Stepwise replacements in a nanobody against UPF0102 protein EYP17_01920

The target is the bacterial UPF0102 protein EYP17_01920: MKRTERGKFGEDVAVRWLEGKGIKILAKNFKVRGGEVDLVAQEGDVLAFVEVKTGRPWAFGPPESWVTPRKRKHLVRAARSYLAKNPWDGEVRFDVLAVEVRGDEVHVRHLRDAFRPE

The starting nanobody, numbered sequentially along its chain: QVQLQESGGGLVQAGGSLRLSCAASGSLSNSLGMGWYRQAPGKEREFVATISRGGSTNYADSVKGRFTISRDNAKNTVYLQMNSLKPEDTAVYYCAVLQRNPSDPGLLILYWGQGTQVTVSS

The two are predicted to dock like this:
């Protein structure tokens, strides 16, 4: 599977996983200048901005390291732009959803509240 | 336990159309959805299209606008309508279903069909 296609597979798994848990997907691949987020999701009264990671990079560190400082800035920028267009009075959260493929097994870990903006 | 059977493959000229079918047997109560993948000779298997249990669809960029995935819930069957076929679409097309393991909340299992050959001649 090509790198680009592996990312699309992981994103598809993430969407199906989250929907299967009753989480509503509001947007996919939301991009602005200098920012992007893979998924915008609603879990009850929480609006979550979700980074999807596919493959093995997340396997080498603690959960806190799954999103680099640069990626955090990009996620926050995308979130601010989304909220400007889609006001939200409830809680906002930044999540990571890790998808690892091992043969026919797909392991999913959902790290809620992976970081907080300063 | 889920078994998948693809049909509808064949030889077609560029610009033509084919419709693939995938019938699922067994329990789909833990299914998160079904989809199509393809593998060309000497290449890795790639995502083509999926449809969730609730009807949400997703497509690879290379097929968007040309392929349409649909589902007949009564027959537990998914379809892939392939229009404007190109020689680059030549591959074995596999049906797949993604199932949740109810005993392990972080584990999903992919079940694959046997595949059906699609050949697009120029």
């Amino acid at each position: 599977m090509k790198r680009t296609e592996r990312g699309k597979f992981g994103e598809d798994v993430a969407v199906r996983w989250l929907e299967g848990k009753g989480i509503k997907i509001l947007a996919k691949n939301f991009k602005v200048r200098g920012g992007e987020v893979d998924l915008v999701a609603q879990e009850g009264d929480v609006l979550a901005f979700v980074e999807v990671k596919t493959g093995r990079p997340w396997a080498f560190g603690p959960p806190e390291s799954w999103v680099t400082p640069r990626k955090r800035k990009h996620l926050v920028r995308a979130a601010r732009s989304y909220l400007a267009k889609n006001p939200w009075d409830g809680e906002v959260r930044f999540d990571v959803l890790a998808v690892e493929v091992r043969g026919d097994e797909v392991h999913v870990r959902h790290l809620r509240d992976a970081f907080r903006p300063e | 336990q889920v078994q998948l059977q693809e049909s509808g493959g064949g030889l077609v000229q560029a610009g033509g159309s084919l419709r693939l079918s995938c019938a699922a047997s067994g329990s789909l109560s833990n299914s998160l959805g079904m989809g199509w993948y393809r593998q060309a000779p000497g290449k890795e298997r790639e995502f083509v299209a999926t449809i969730s249990r609730g009807g949400s669809t997703n497509y690879a960029d290379s097929v968007k606008g040309r392929f349409t995935i649909s589902r007949d819930n009564a027959k537990n069957t998914v379809y892939l309508q392939m229009n404007s076929l190109k020689p680059e679409d030549t591959a074995v097309y596999y049906c797949a279903v993604l199932q949740r393991n109810p005993s392990d909340p972080g584990l999903l299992i992919l079940y694959w069909g046997q595949g059906t050959q699609v050949t697009v001649s120029s």

All structures and binding outcomes here are computed, and none is measured.

Predicted binding after T50I is reduced relative to the starting design, our first template. In CDR2, T50 hydrogen-bonds to the target's helical D12 and rests against it. Isoleucine has no hydroxyl to offer that carboxylate, which may be why no reliable pose emerges.

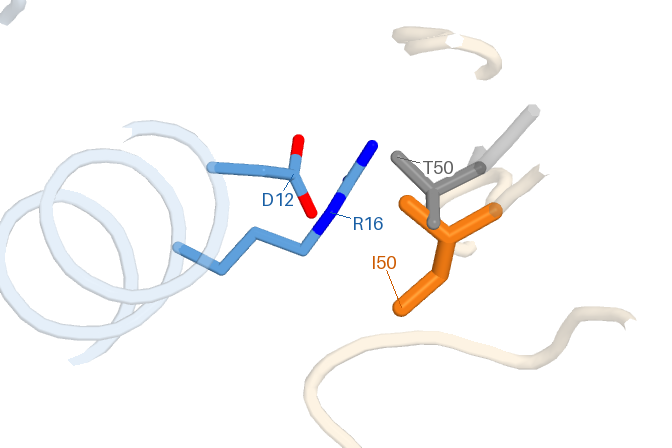
T50I near target D12 and R16, with the old side chain gray, the new one orange and target residues blue. Dashes in these pictures mark polar contacts in a single prediction; the text goes by what most predictions agree on, which may be fewer bonds.

The L98W+G106W variant is predicted to be impaired. Both sites are in CDR3, where L98 lies against target V13 and G106 makes a backbone hydrogen bond with target V108. The variant cannot be placed with confidence; either tryptophan could be too bulky.

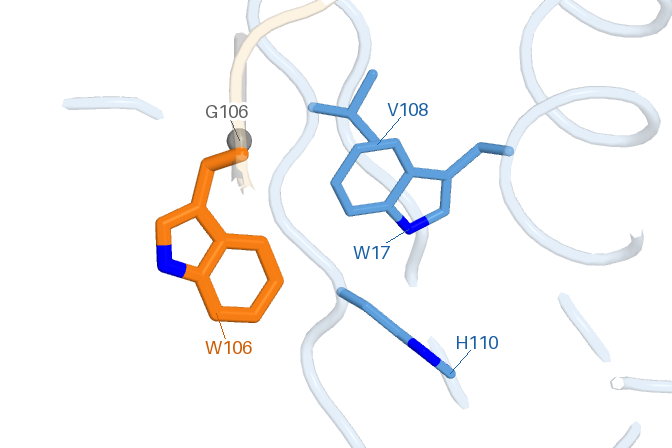
G106W with target W17, V108 and H110.

When G106N+L108I is introduced, modelled binding is improved. N106 keeps the backbone bond to target V108. I108 retains leucine's packing on target W17 and its backbone bond to target V106, but loses packing against both valines. Elsewhere, T50 gains a hydrogen bond involving backbone with target R16. These contacts do not say which replacement helps, and both enter the template.

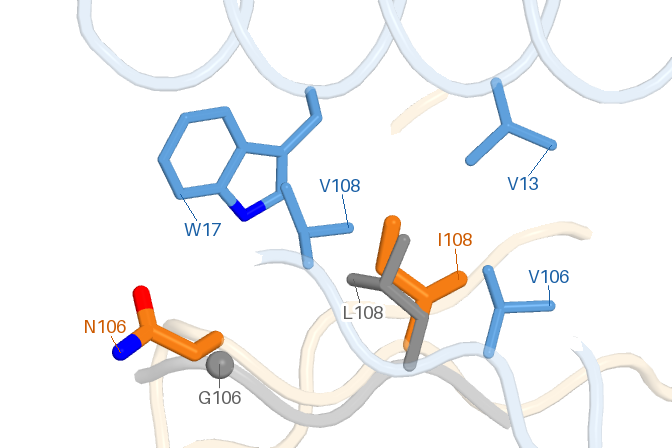
L108I+G106N beside target V13, W17, V106 and V108.

With L110F, predicted binding improves greatly. In CDR3, L110 touches target F9 and bonds backbone to backbone with target D104. Phenylalanine keeps both contacts and also packs against target D104 and V106, so the ring probably fills the space between helix and strand more completely. Framework F47 now meets target K8 and F9, and the binder's T57 gains a backbone bond to target K28. F110 is carried forward.

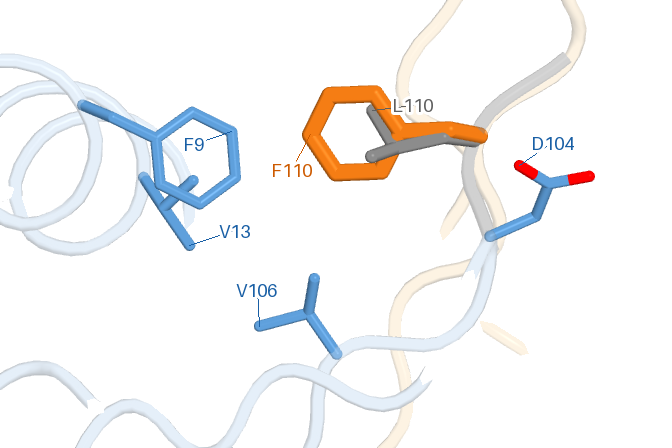
L110F among target F9, V13, D104 and V106.

Introduced into this template, L32R+T50S is a predicted setback. In CDR1, L32 lies against target R16, whereas arginine contacts target G20 instead, perhaps repelled by the like charge. S50 keeps threonine's hydrogen bonds to target D12 and R16 but no longer packs on D12. Either loss could matter.

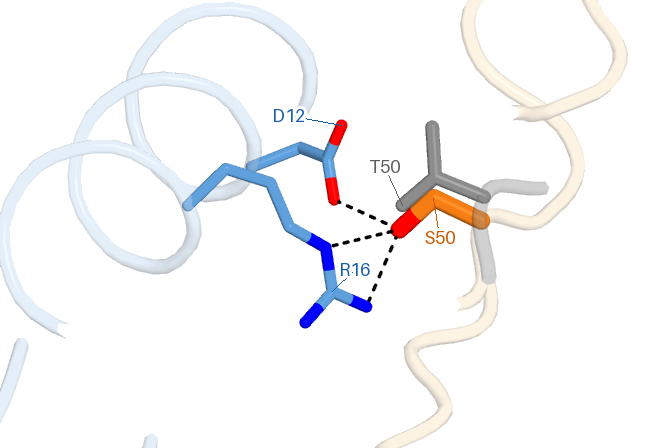
T50S next to target D12 and R16.

Computed binding after S52L+S56N is sharply reduced. In CDR2, S52 only grazes target R16 and E19, while S56 hydrogen-bonds to E19 and has a backbone bond with R16. There is no trustworthy pose to inspect, but larger side chains may crowd this close approach to the helix.

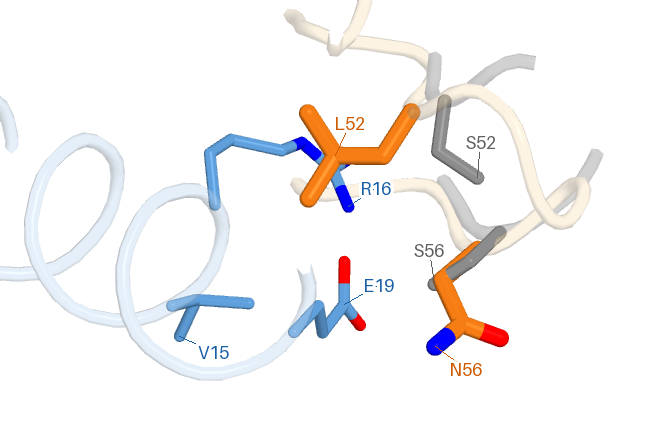
S52L+S56N laid onto the template's pose, with target V15, R16 and E19.

The S56D+L98V variant is severely impaired in the prediction, with no dependable pose. Aspartate would put a negative charge where serine bonds to target E19, a plausible source of repulsion. L98 has only glancing contact with target D12 and R16 in this template, but shortening it may also contribute.

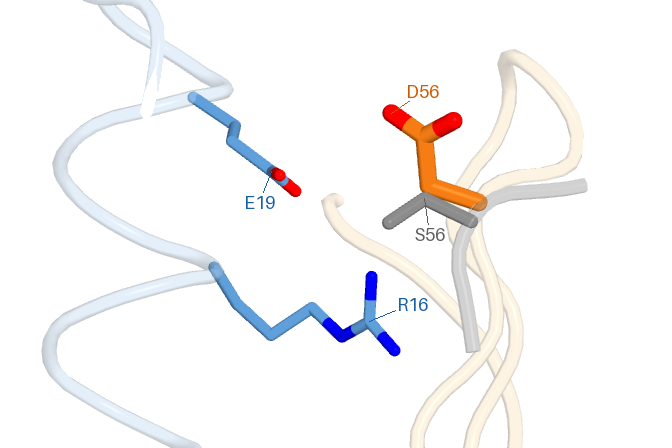
S56D facing target R16 and E19.

When T50P is introduced, predicted binding is weakened. Proline still touches target D12 but, with neither hydroxyl nor backbone NH, loses the hydrogen bonds to D12 and R16. The binder's G33 and M34 gain backbone bonds with target R16, while S56 loses its own and F47 comes away from target F9 and D12. Together with isoleucine, this suggests that position 50 needs its hydroxyl.

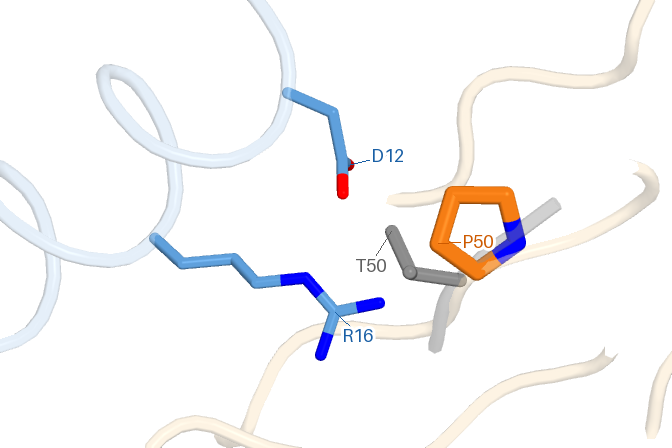
T50P alongside target D12 and R16.

With I108W, modelled binding weakens drastically. I108 sits against target W17 while its backbone pairs with target V106. The variant finds no convincing pose, and I suspect a site that accommodates leucine and isoleucine lacks room for an indole.

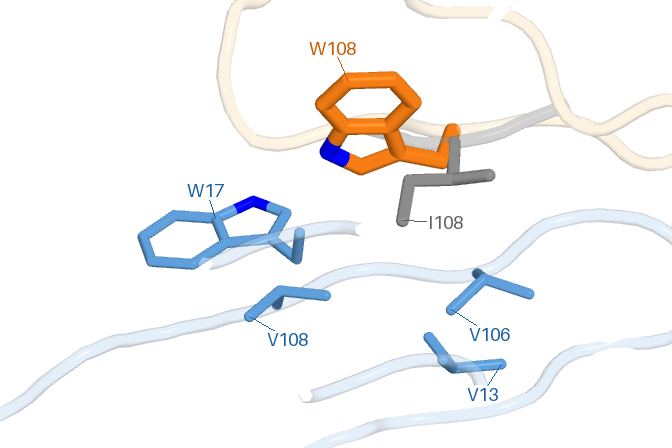
I108W amid target V13, W17, V106 and V108.

L107V is a neutral change for predicted binding, so the template keeps leucine. Valine lies across E105 and H107 of the target strand just as leucine does, although the binder's I109 loses its packing on target E105, and F110 its packing on target D104. This CDR3 position apparently tolerates a shorter aliphatic side chain.

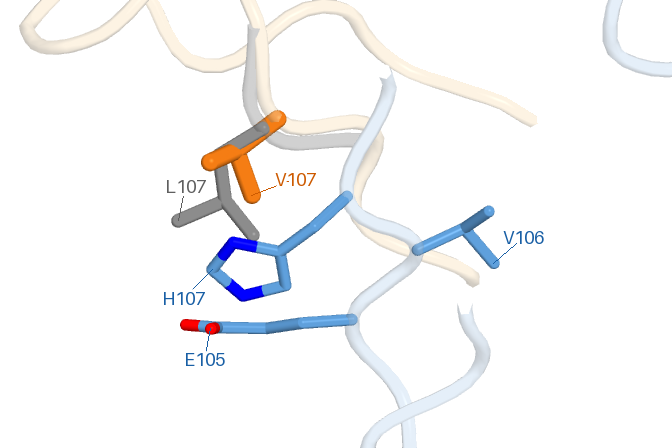
L107V against target E105, V106 and H107.

Computed binding after T57V is essentially unchanged, and the replacement is not kept. This CDR2 residue bonds to target K28 through backbone, and valine preserves that bond with a similar shape, so the hydroxyl seems dispensable here.

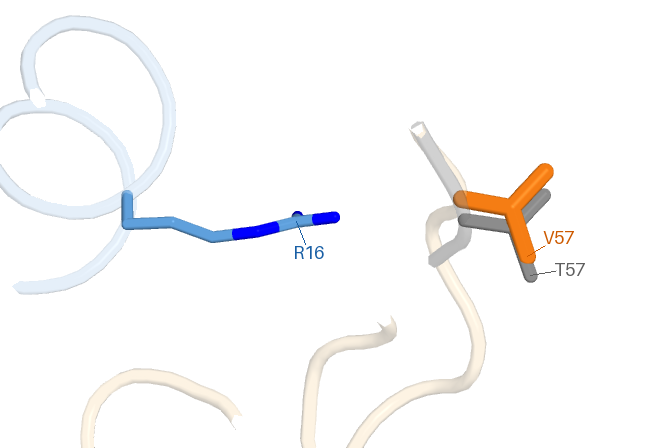
T57V near target R16.

The L32T+S56I variant is predicted to be badly impaired, and its placement is uncertain. Threonine offers less hydrocarbon than leucine to lay along target R16, and isoleucine cannot reproduce serine's side-chain hydrogen bond to target E19. I cannot separate the two effects.

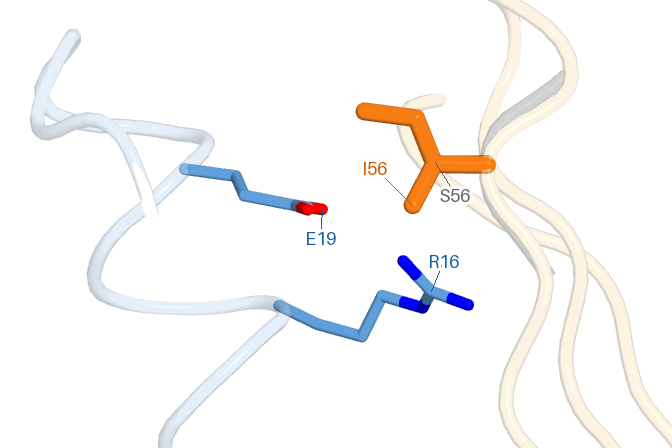
S56I superposed on the template's pose, with target R16 and E19.

When I109L is introduced, predicted binding is greatly weakened and no credible pose remains. I109 rests on target E105, between two CDR3 residues that pair with the target's backbone. That contact does little to explain so large an effect, though isoleucine's beta branching may help hold the segment extended.

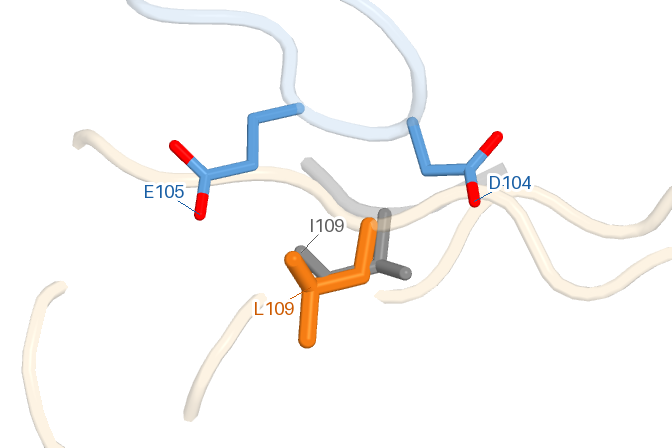
I109L beside target D104 and E105.

With L32I+F110L, modelled binding weakens. I32 still meets target R16. L110 keeps the contact with target F9 and the backbone bond to D104, but gives up the ring's packing on target D104 and V106. Since L110F helped on its own, its reversal is the likelier cause.

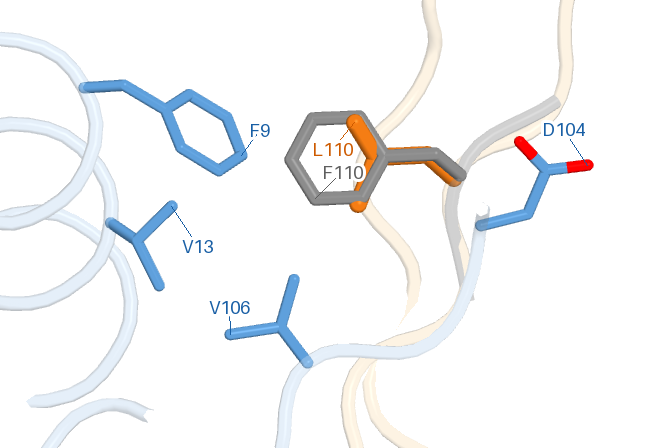
F110L with target F9, V13, D104 and V106.

Introduced together, S52T+S56P is a major predicted setback, leaving no reliable pose. Threonine adds a methyl near target R16 and E19. Proline removes the hydroxyl available to E19 and constrains the CDR2 backbone that approaches R16. Every replacement of S56 so far has had a partner, so its own share stays unresolved.

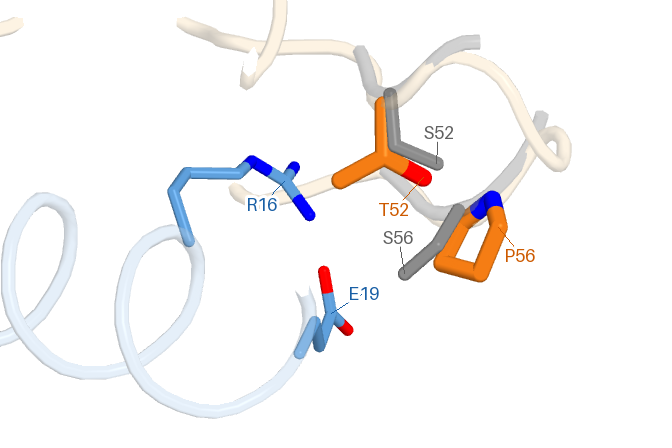
S52T+S56P overlaid on the template's pose, near target R16 and E19.

Predicted binding after L32W is steeply reduced. Leucine fits against target R16, whereas the tryptophan variant cannot be positioned confidently. An indole can stack on arginine, but here it is probably too large for the space beside the helix.

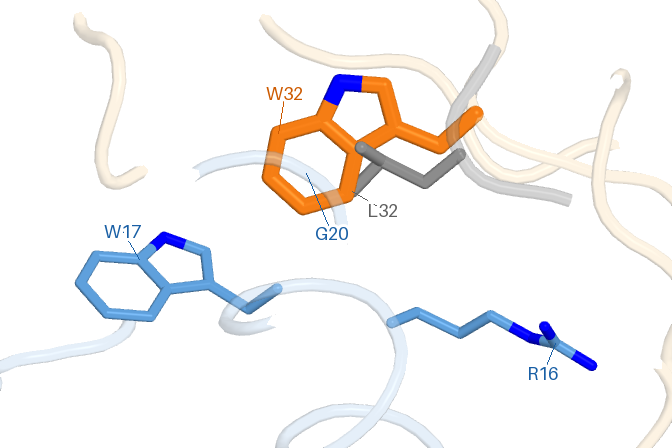
L32W by target R16, W17 and G20.

The N58Y+N106H variant is computed to be strongly impaired, again without a secure pose. In CDR2, N58 hydrogen-bonds to target D12 and K28, a compact arrangement that tyrosine would struggle to reproduce. N106 bonds to target V108 through backbone, which histidine could in principle retain, though its effect is not isolated.

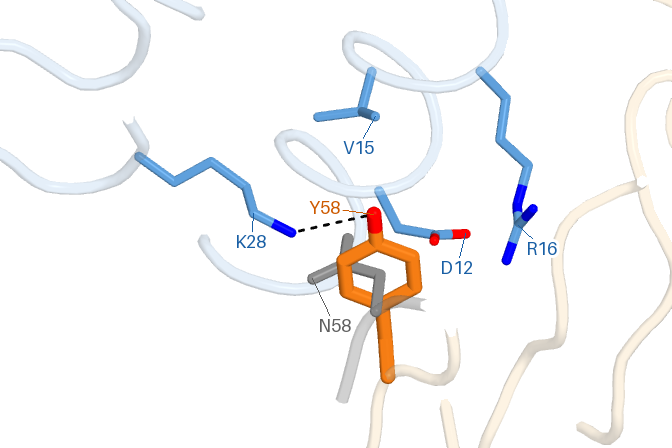
N58Y among target D12, V15, R16 and K28.

When T50S+I108L is introduced, predicted binding is improved, and both replacements join the template. L108 keeps its contact with target W17 and backbone bond to target V106, and regains packing on target V108. S50 retains only the hydrogen bond to target D12. Target R16 trades its bonds with the binder's residues 50 and 56 for bonds with G33 and framework Y37, plus packing with S52, while F110 loses its packing on target D104. T50S earlier belonged to a losing pair and L108I to a winning one, so context may matter, and neither replacement earns the credit alone.

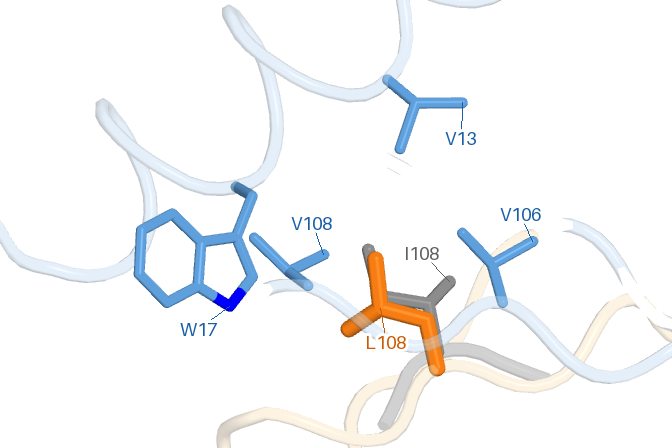
I108L with target V13, W17, V106 and V108.

This is the best design overall. It carries T50S+G106N+L110F, has a confidently modelled interface, and is predicted to bind far better than the start: QVQLQESGGGLVQAGGSLRLSCAASGSLSNSLGMGWYRQAPGKEREFVASISRGGSTNYADSVKGRFTISRDNAKNTVYLQMNSLKPEDTAVYYCAVLQRNPSDPNLLIFYWGQGTQVTVSS

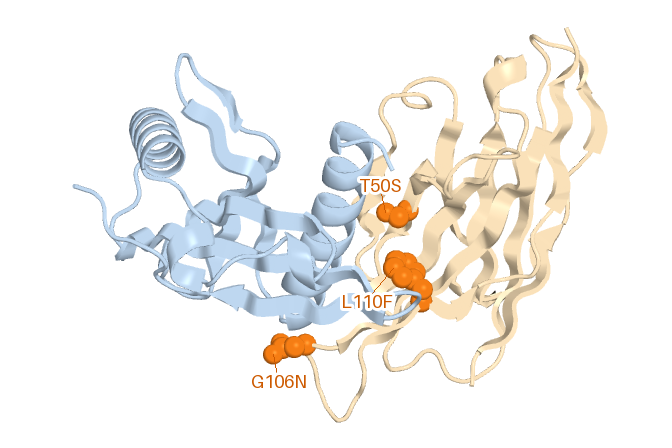
The whole final complex, target pale blue and binder pale orange, with side chains that differ from the start as orange spheres.

The predictions favor a CDR3 that runs along the target's strand, with binder residues 106, 108 and 110 making backbone bonds to target V108, V106 and D104. The clearest gain is phenylalanine at 110, against target F9 and V106. Position 108 suits leucine or isoleucine against target W17, position 107 accepts leucine or valine, and 109 is best left as isoleucine.

Along the target's helix, they favor small polar side chains in CDR2: serine or threonine at 50 for D12, and the original S52, S56 and N58 near E19 and D12, though those three were changed only in pairs. The best design also keeps L32 against target R16 and L98 against target V13 and R16, with framework Y37 and F47 on target F9, D61 salt-bridged to target K8 and W112 bonded to target D104. The predictions argue against tryptophan at binder positions 32 or 108, losing the hydroxyl at 50 and, less certainly, putting like charges beside target R16 or E19.